# A minibinder against a YbaB/EbfC family protein, swap by swap

The starting design was an 88-residue helical minibinder lying across the strands and neighbouring loops of its target, a YbaB/EbfC family DNA-binding protein from Pseudonocardiaceae.

Target sequence: MLESDARKIVTEIQQKIGQDDTADQALSATVKTDRSQPSYSPPGAGRPTFIQYYIQISDGSRTALLDLDQAAALRDEIEPNADADSVFGAIRSQEVRIDDVE

Starting design: DEAEIYAFIYANFYKIYKFLRKIAILKENGLSKRSLERAKKEFKEMKKEFEREFKRRAKEVGAGKEVYETYRNIIAELEELYREILLN

Computed backbone of the complex, before any changes:
Amino acid sequence: MLESDARKIVTEIQQKIGQDDTADQALSATVKTDRSQPSYSPPGAGRPTFIQYYIQISDGSRTALLDLDQAAALRDEIEPNADADSVFGAIRSQEVRIDDVE
Amino acid sequence: DEAEIYAFIYANFYKIYKFLRKIAILKENGLSKRSLERAKKEFKEMKKEFEREFKRRAKEVGAGKEVYETYRNIIAELEELYREILLN
Repeated sequence: MLESDARKIVTEIQQKIGQDDTADQALSATVKTDRSQPSYSPPGAGRPTFIQYYIQISDGSRTALLDLDQAAALRDEIEPNADADSVFGAIRSQEVRIDDVE
Repeated sequence: DEAEIYAFIYANFYKIYKFLRKIAILKENGLSKRSLERAKKEFKEMKKEFEREFKRRAKEVGAGKEVYETYRNIIAELEELYREILLN
């Protein structure tokens, strides 16, 4: 099941970045689940629910949404106690979009 | 043949649909105006490329009326999502 894979990967990333309850500028990794149902579907296919699992990485000013393969690559590339700049550098090297939070 | 063009249509539908859903998730955290405008530009570019490739493939196989109707329905769905996610 892809959900269990997402939770395993996010836990490993959380352990490497030292995610804790520090209030300010905490680098975080969380699982995001998207459930939706398109209004249009192919004839004969029914209306399947679109279910996707992502890992969201945020430092309070920057955010990125990774699929499971991208998240696994991030986990493997970052060093223990990685800071936000090194984590987002690794994300950028995978050509994943990084957005500014307001 | 028409089976291939339908596969192309649905692959691009889900690609762009997934993009819009990702923006909706990211927007929950309050995206900057610059990031929102970039997302709008990216949607427009993906739609333009989808249309260009669809027209080329549809002409190549002599696609029938139902293929064009499916394409139009798919585009209408994506445009409705665009308005809901990026223009609201």

All structures and binding outcomes described here were predicted by computer rather than measured.

Helix 1 supplied much of the interface. Its Y10, F13 and Y17 lay along the target loop containing P38, Y40 and P42, while R21 formed a salt bridge with target D34 and I25 rested on the strands. The binder's following loop and helix 2 met the target's tail, from R97 to E102, and helix 3 touched target S39 and Y40.

Each candidate was made from, and compared with, the best design so far, called the working design.

## The strand surface and the proline-rich loop

Y14G/I25T ranked lower than the starting design. Binder I25 had covered target K32, D34, Y54 and L65, whereas the smaller threonine reached only K32 and L65. Binder position 14 had no stable contact before or after, but glycine tends to destabilize helices, so either swap could have contributed.

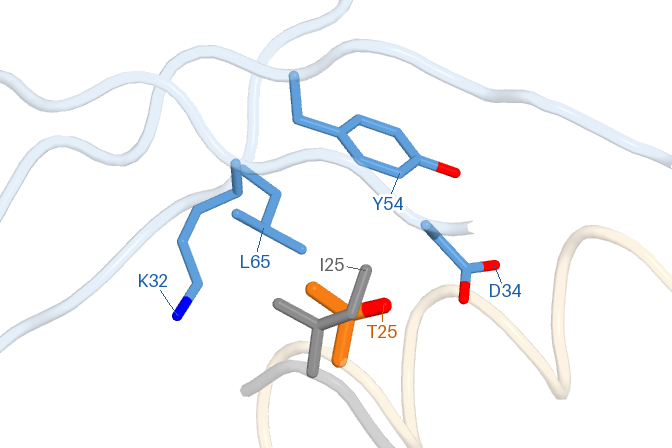
I25T beside target K32, D34, Y54 and L65, with the old side chain gray, the new one orange and target residues blue. Only one of the repeated predictions is pictured each time, with dashes for its possible hydrogen bonds; the description keeps to bonds found in a majority of the models.

With Y10F/F13Y, predicted affinity rose. Binder F10 lay against target Y40, S41 and P42, and Y13 hydrogen-bonded to the backbone of target S39 and Y40, which a phenylalanine side chain cannot do. Nearby, binder Y6 gained contact with target P43, and binder Y14 with target P38 and the Y40 backbone. A closer fit around this loop probably outweighed some packing lost elsewhere. Both swaps entered the working design.

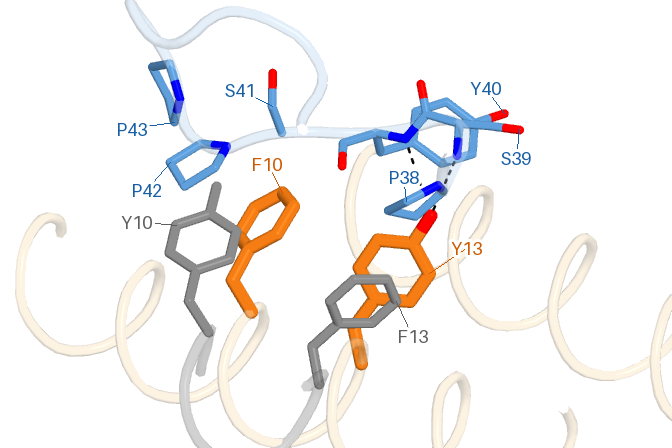
Y10F/F13Y along the target loop from P38 to P43.

F10Y/K18R/S35G ranked far lower. The restored tyrosine added a hydrogen bond to the backbone of target S41, and R18 stayed against target F50. G35 exchanged serine's contacts with target D99 and D100 for a backbone hydrogen bond to R97. These modest changes did not explain so large a drop.

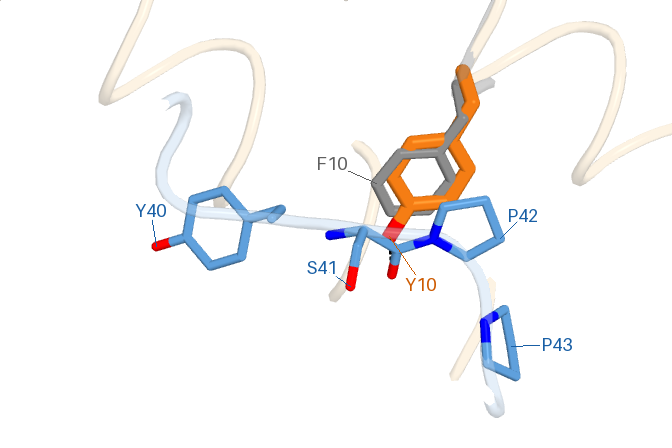
F10Y beside target Y40, S41, P42 and P43.

K22R/S35G was predicted to be harmless, ranking about level, and was not kept. R22 still touched target Y54 but traded packing against L65 for a hydrogen bond to its backbone, while G35 again bonded to target R97. Unless K22R masked a cost, S35G seemed tolerable, casting suspicion on the previous candidate's other swaps.

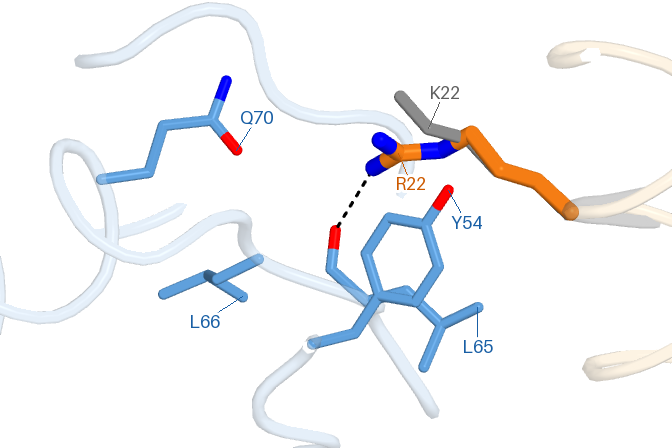
K22R with target Y54, L65, L66 and Q70.

Predicted affinity fell sharply with F10W/R21H. Tryptophan touched the same loop residues as phenylalanine, but histidine replaced the salt bridge to target D34 with a hydrogen bond. Binder Y6 also left target P43, and binder Y17 lost its bond to target S36. A mostly neutral histidine may have suited the aspartate poorly, or the larger ring may have disturbed its neighbours.

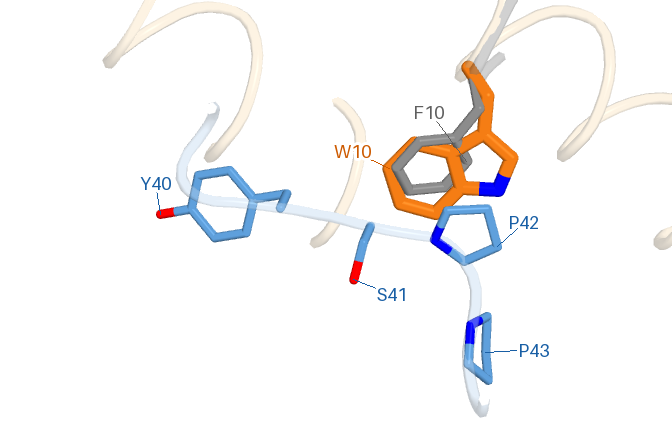
F10W against target Y40, S41, P42 and P43.

## The target's tail and adjoining strands

Y14N/L26F/L31M was predicted to be very harmful. Binder Y14 had nestled against target P38, P48 and F50 and bonded to the Y40 backbone, and asparagine kept none of this. M31 only grazed the tail, where leucine had rested on target D99. F26 spread over more surface, including target T63, A64 and R97, but that evidently did not compensate.

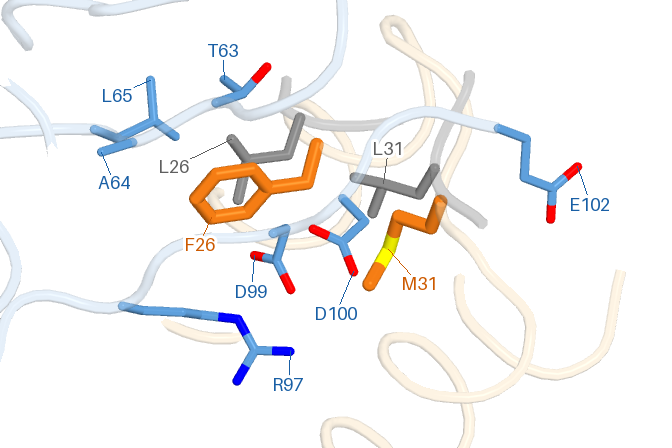
L26F/L31M among target T63, A64, L65, R97, D99, D100 and E102.

For L26F/L31Q/R38L, predicted affinity was lower. This time F26 touched only target L65, as leucine had. Q31 made little contact, and L38 lost arginine's hydrogen bond to the backbone of target I98. Binder R34 also lost a salt bridge with target D100. Removing a positive charge near target R97 might have eased repulsion, but the lost tail contacts probably mattered more.

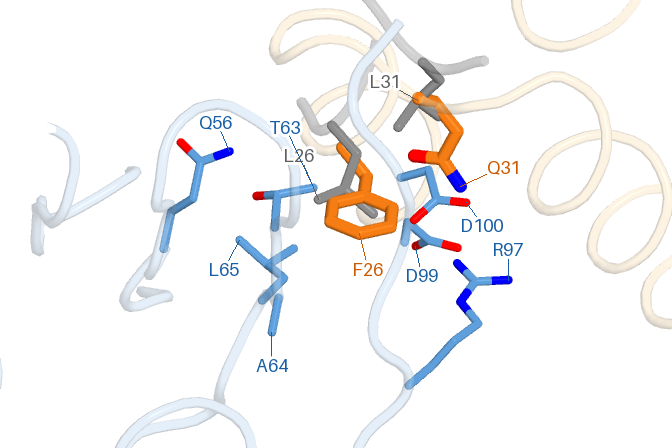
L26F/L31Q near target Q56, T63, L65, R97 and D99.

I25D/L31H/R38K ranked much lower, and the binder could not be placed reliably, leaving no new contacts to interpret. One plausible cause was that D25 put a negative charge where isoleucine had sat against target Y54, L65 and the acidic D34. The other swaps could also have disrupted contacts with the tail.

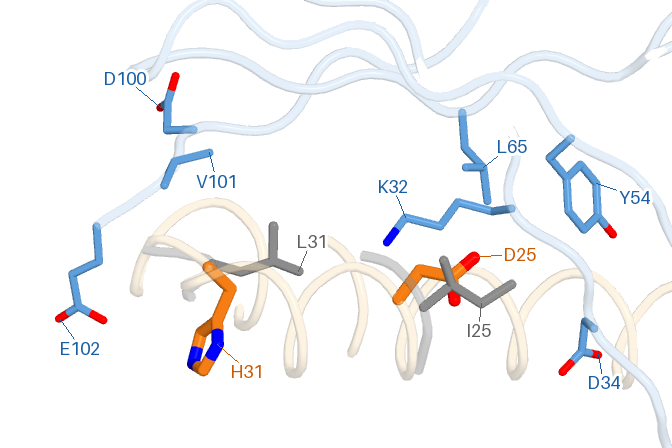
I25D/L31H laid onto the working design's pose, with target K32, D34, Y54, L65 and D100 to E102.

## Around the aromatic patch of helix 1

Y14F/E28L/E77K brought a large fall in predicted affinity. F14 kept target P38 and F50 but lost P48 and, lacking a hydroxyl, the bond to the Y40 backbone. L28 gave up a salt bridge with target K32, and K77 merely brushed target S39, to which glutamate had hydrogen-bonded. Each swap removed a polar interaction, so none could be singled out.

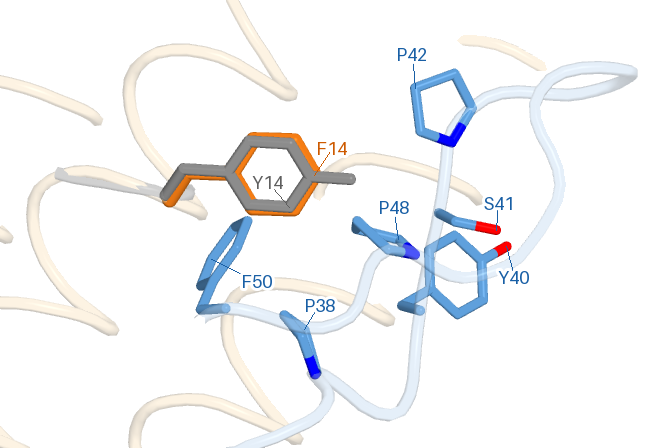
Y14F with target P38, Y40, P48 and F50.

Y6M/Y14E/K22Y ranked far below the working design. M6 preserved contact with target P43, and Y22 added contact with target R97 and a bond to the L65 backbone. E14, however, had no lasting partner. As with asparagine, a small polar side chain seemed a poor substitute for a ring lying against prolines and phenylalanine.

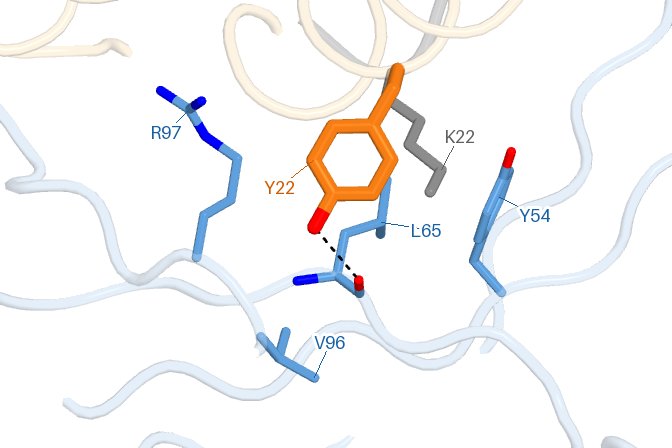
K22Y beside target Y54, L65, V96 and R97.

K22R/E42D/E77Q was predicted to be harmful. R22 hydrogen-bonded to target Y54 and the L65 backbone, and D42 maintained the salt bridge with target R97. Q77 still bonded to the side chain of target S39 but lost the backbone bond and packing there. Since K22R had appeared in a harmless pair, E77Q or the shortened acid was the likelier cause.

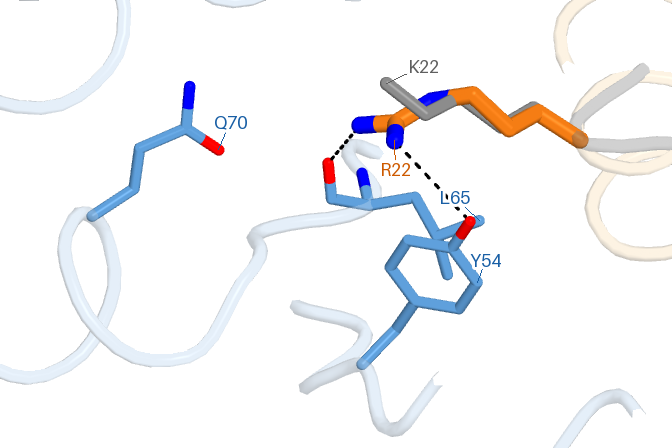
K22R with target Y54, L65 and Q70.

Predicted affinity fell with F10Y/K18Q. Y10 again added a bond to the backbone of target S41, and Q18 remained on target F50, so the contacts offered no clear explanation. Both candidates that restored Y10 had also replaced binder K18, leaving the effects of these positions entangled.

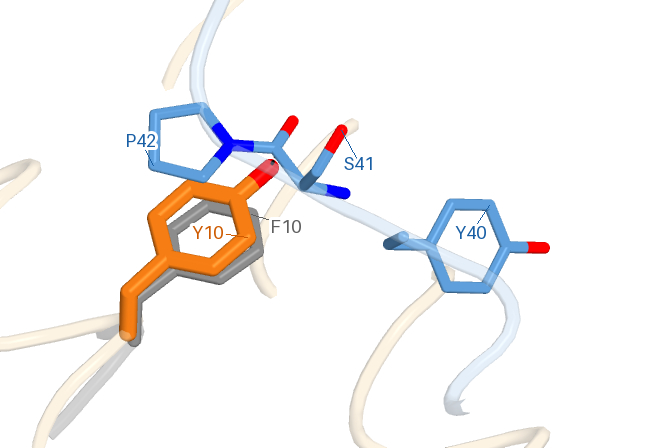
F10Y next to target Y40, S41 and P42.

Y13W/E28D/G30Q ranked lower. Tryptophan lay against target P38 and F50 without tyrosine's backbone hydrogen bonds, and binder Y6, F10 and Y14 each lost some loop contact. The shorter D28 no longer paired with target K32, while Q30 preserved the backbone bond to target E102. The bulkier ring may have unsettled the aromatic patch, though the lost salt bridge could also have mattered.

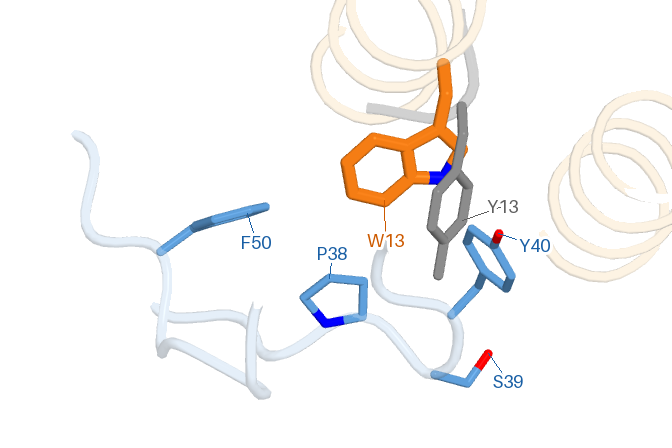
Y13W among target P38, S39, Y40 and F50.

With Y13F/K18M, predicted affinity was lower. F13 still lay against target P38 and Y40, but its bonds to the loop backbone vanished, as did that of binder Y14. M18 kept target F50 and added Q52. Because the packing survived, this suggested a role for the Y13 hydroxyl, although losing the lysine's charge could not be excluded.

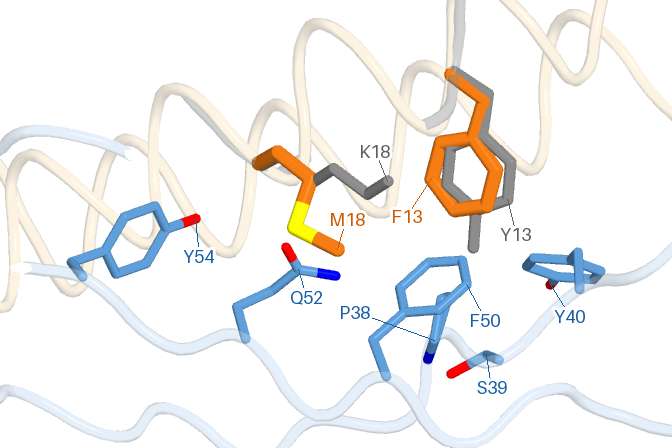
Y13F/K18M with target P38, S39, Y40, F50, Q52 and Y54.

## Charged sites and the loop's aromatic partners

R21L/S32T/E42Q ranked far lower. Leucine could not form the salt bridge to target D34, T32 lost serine's hold on target D100, and Q42 bonded to D100 instead of pairing with target R97. The binder shifted, with its K22 leaving target Y54 and L65 for D67. The former polar contacts had probably helped hold the helices in register.

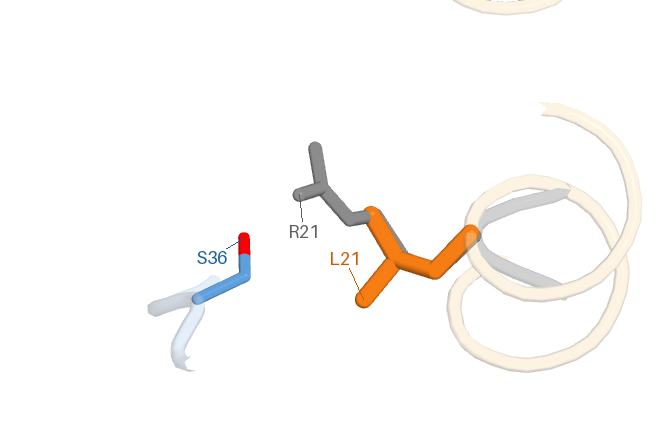
R21L beside target S36, with the old binder laid onto the new pose.

Y13L/F19V was predicted to be strongly harmful. L13 retained only packing against target Y40, and binder Y14 and Y17 lost their hydrogen bonds to target Y40 and S36, respectively. This again suggested that the aromatic residues supported one another. Binder F19 had scarcely reached the target, but shrinking it might have affected the binder's own fold.

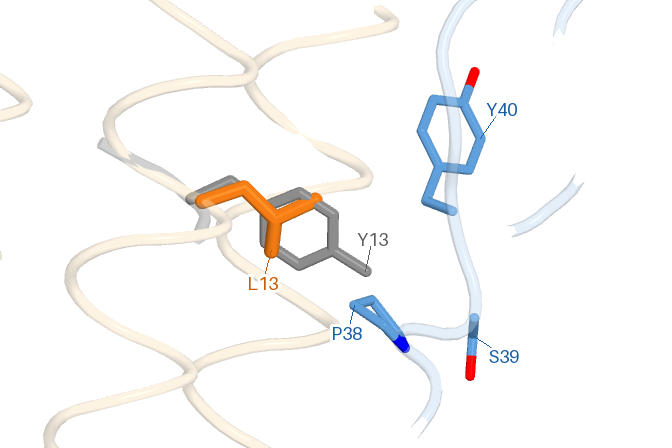
Y13L against target P38, S39 and Y40.

K22R/I23E/N29S ranked higher. Binder I23 had only skimmed target R97, whereas glutamate formed a salt bridge with it. R22 bonded to the backbone of target L65, and S29 kept the hydrogen bond to target Q56. The new acid plausibly helped by balancing the positive charges of target R97 and binder R22 and R38, though it was not tested alone. All three swaps were carried into the working design.

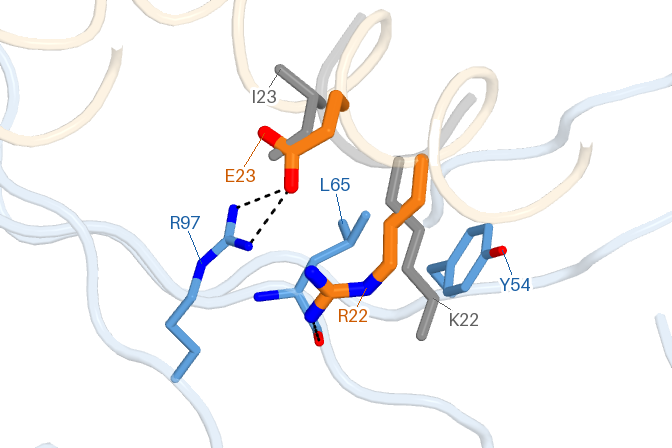
K22R/I23E with target Y54, L65 and R97.

Predicted affinity fell steeply with Y17E/S35E. E17 kept a hydrogen bond to target S36 but lost the ring's packing against P38 and F50 and the bond to the Q37 backbone. E35 retained serine's contacts while bringing a negative charge beside target D99 and D100. Lost packing and added repulsion were both reasonable explanations.

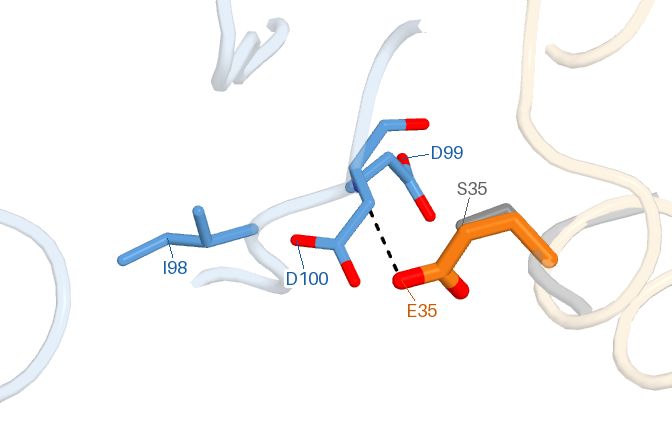
S35E beside target I98, D99 and D100.

For F10L/Y17N, predicted affinity was much lower. L10 held target Y40 and P42 but lost S41, and N17 made no persistent contact. Binder Y6, Y14 and K18 lost interactions as well. Together with the glutamate result, this suggested that the Y17 ring was important for bridging loop and strand, although neither swap was isolated.

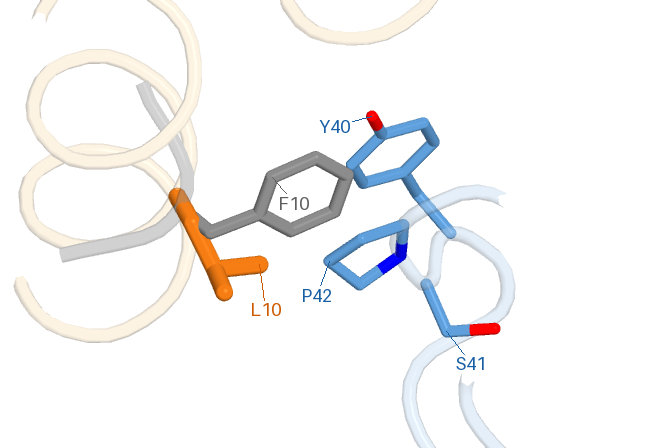
F10L with target Y40, S41 and P42.

## The whole interface

The best design carried Y10F/F13Y and K22R/I23E/N29S. It ranked far higher than the start, and its interface was predicted with confidence.

Final design: DEAEIYAFIFANYYKIYKFLRREAILKESGLSKRSLERAKKEFKEMKKEFEREFKRRAKEVGAGKEVYETYRNIIAELEELYREILLN

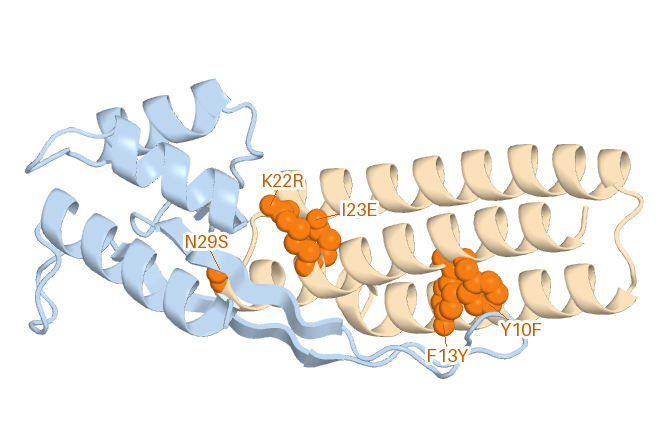
The final complex, with the target pale blue, the binder pale orange and side chains that differ from the start as orange spheres.

Because swaps always came in groups, the preferences at individual positions remained inferences. The predictions favored an aromatic face on helix 1 against the target's P38 to P43 loop and F50. That meant phenylalanine at binder position 10 and tyrosines at 13, 14 and 17, whose rings supplied packing while their hydroxyls could bond to the loop.

Over the strands, they favored binder R21 opposite target D34 and a hydrophobic I25 against target Y54 and L65. At the tail, they favored the binder acids E23 and E42 around target R97, with binder L31, S32 and R38 holding target I98 to D100. On helix 3, glutamate at 77 suited target S39.

The changes to avoid, by these predictions, were replacing the binder's tyrosines at 13, 14 or 17, removing its charge at 21, making 25 polar, and placing an acid at 35 beside the acidic tail. Extra contacts from larger side chains did not rescue candidates that gave up these interactions.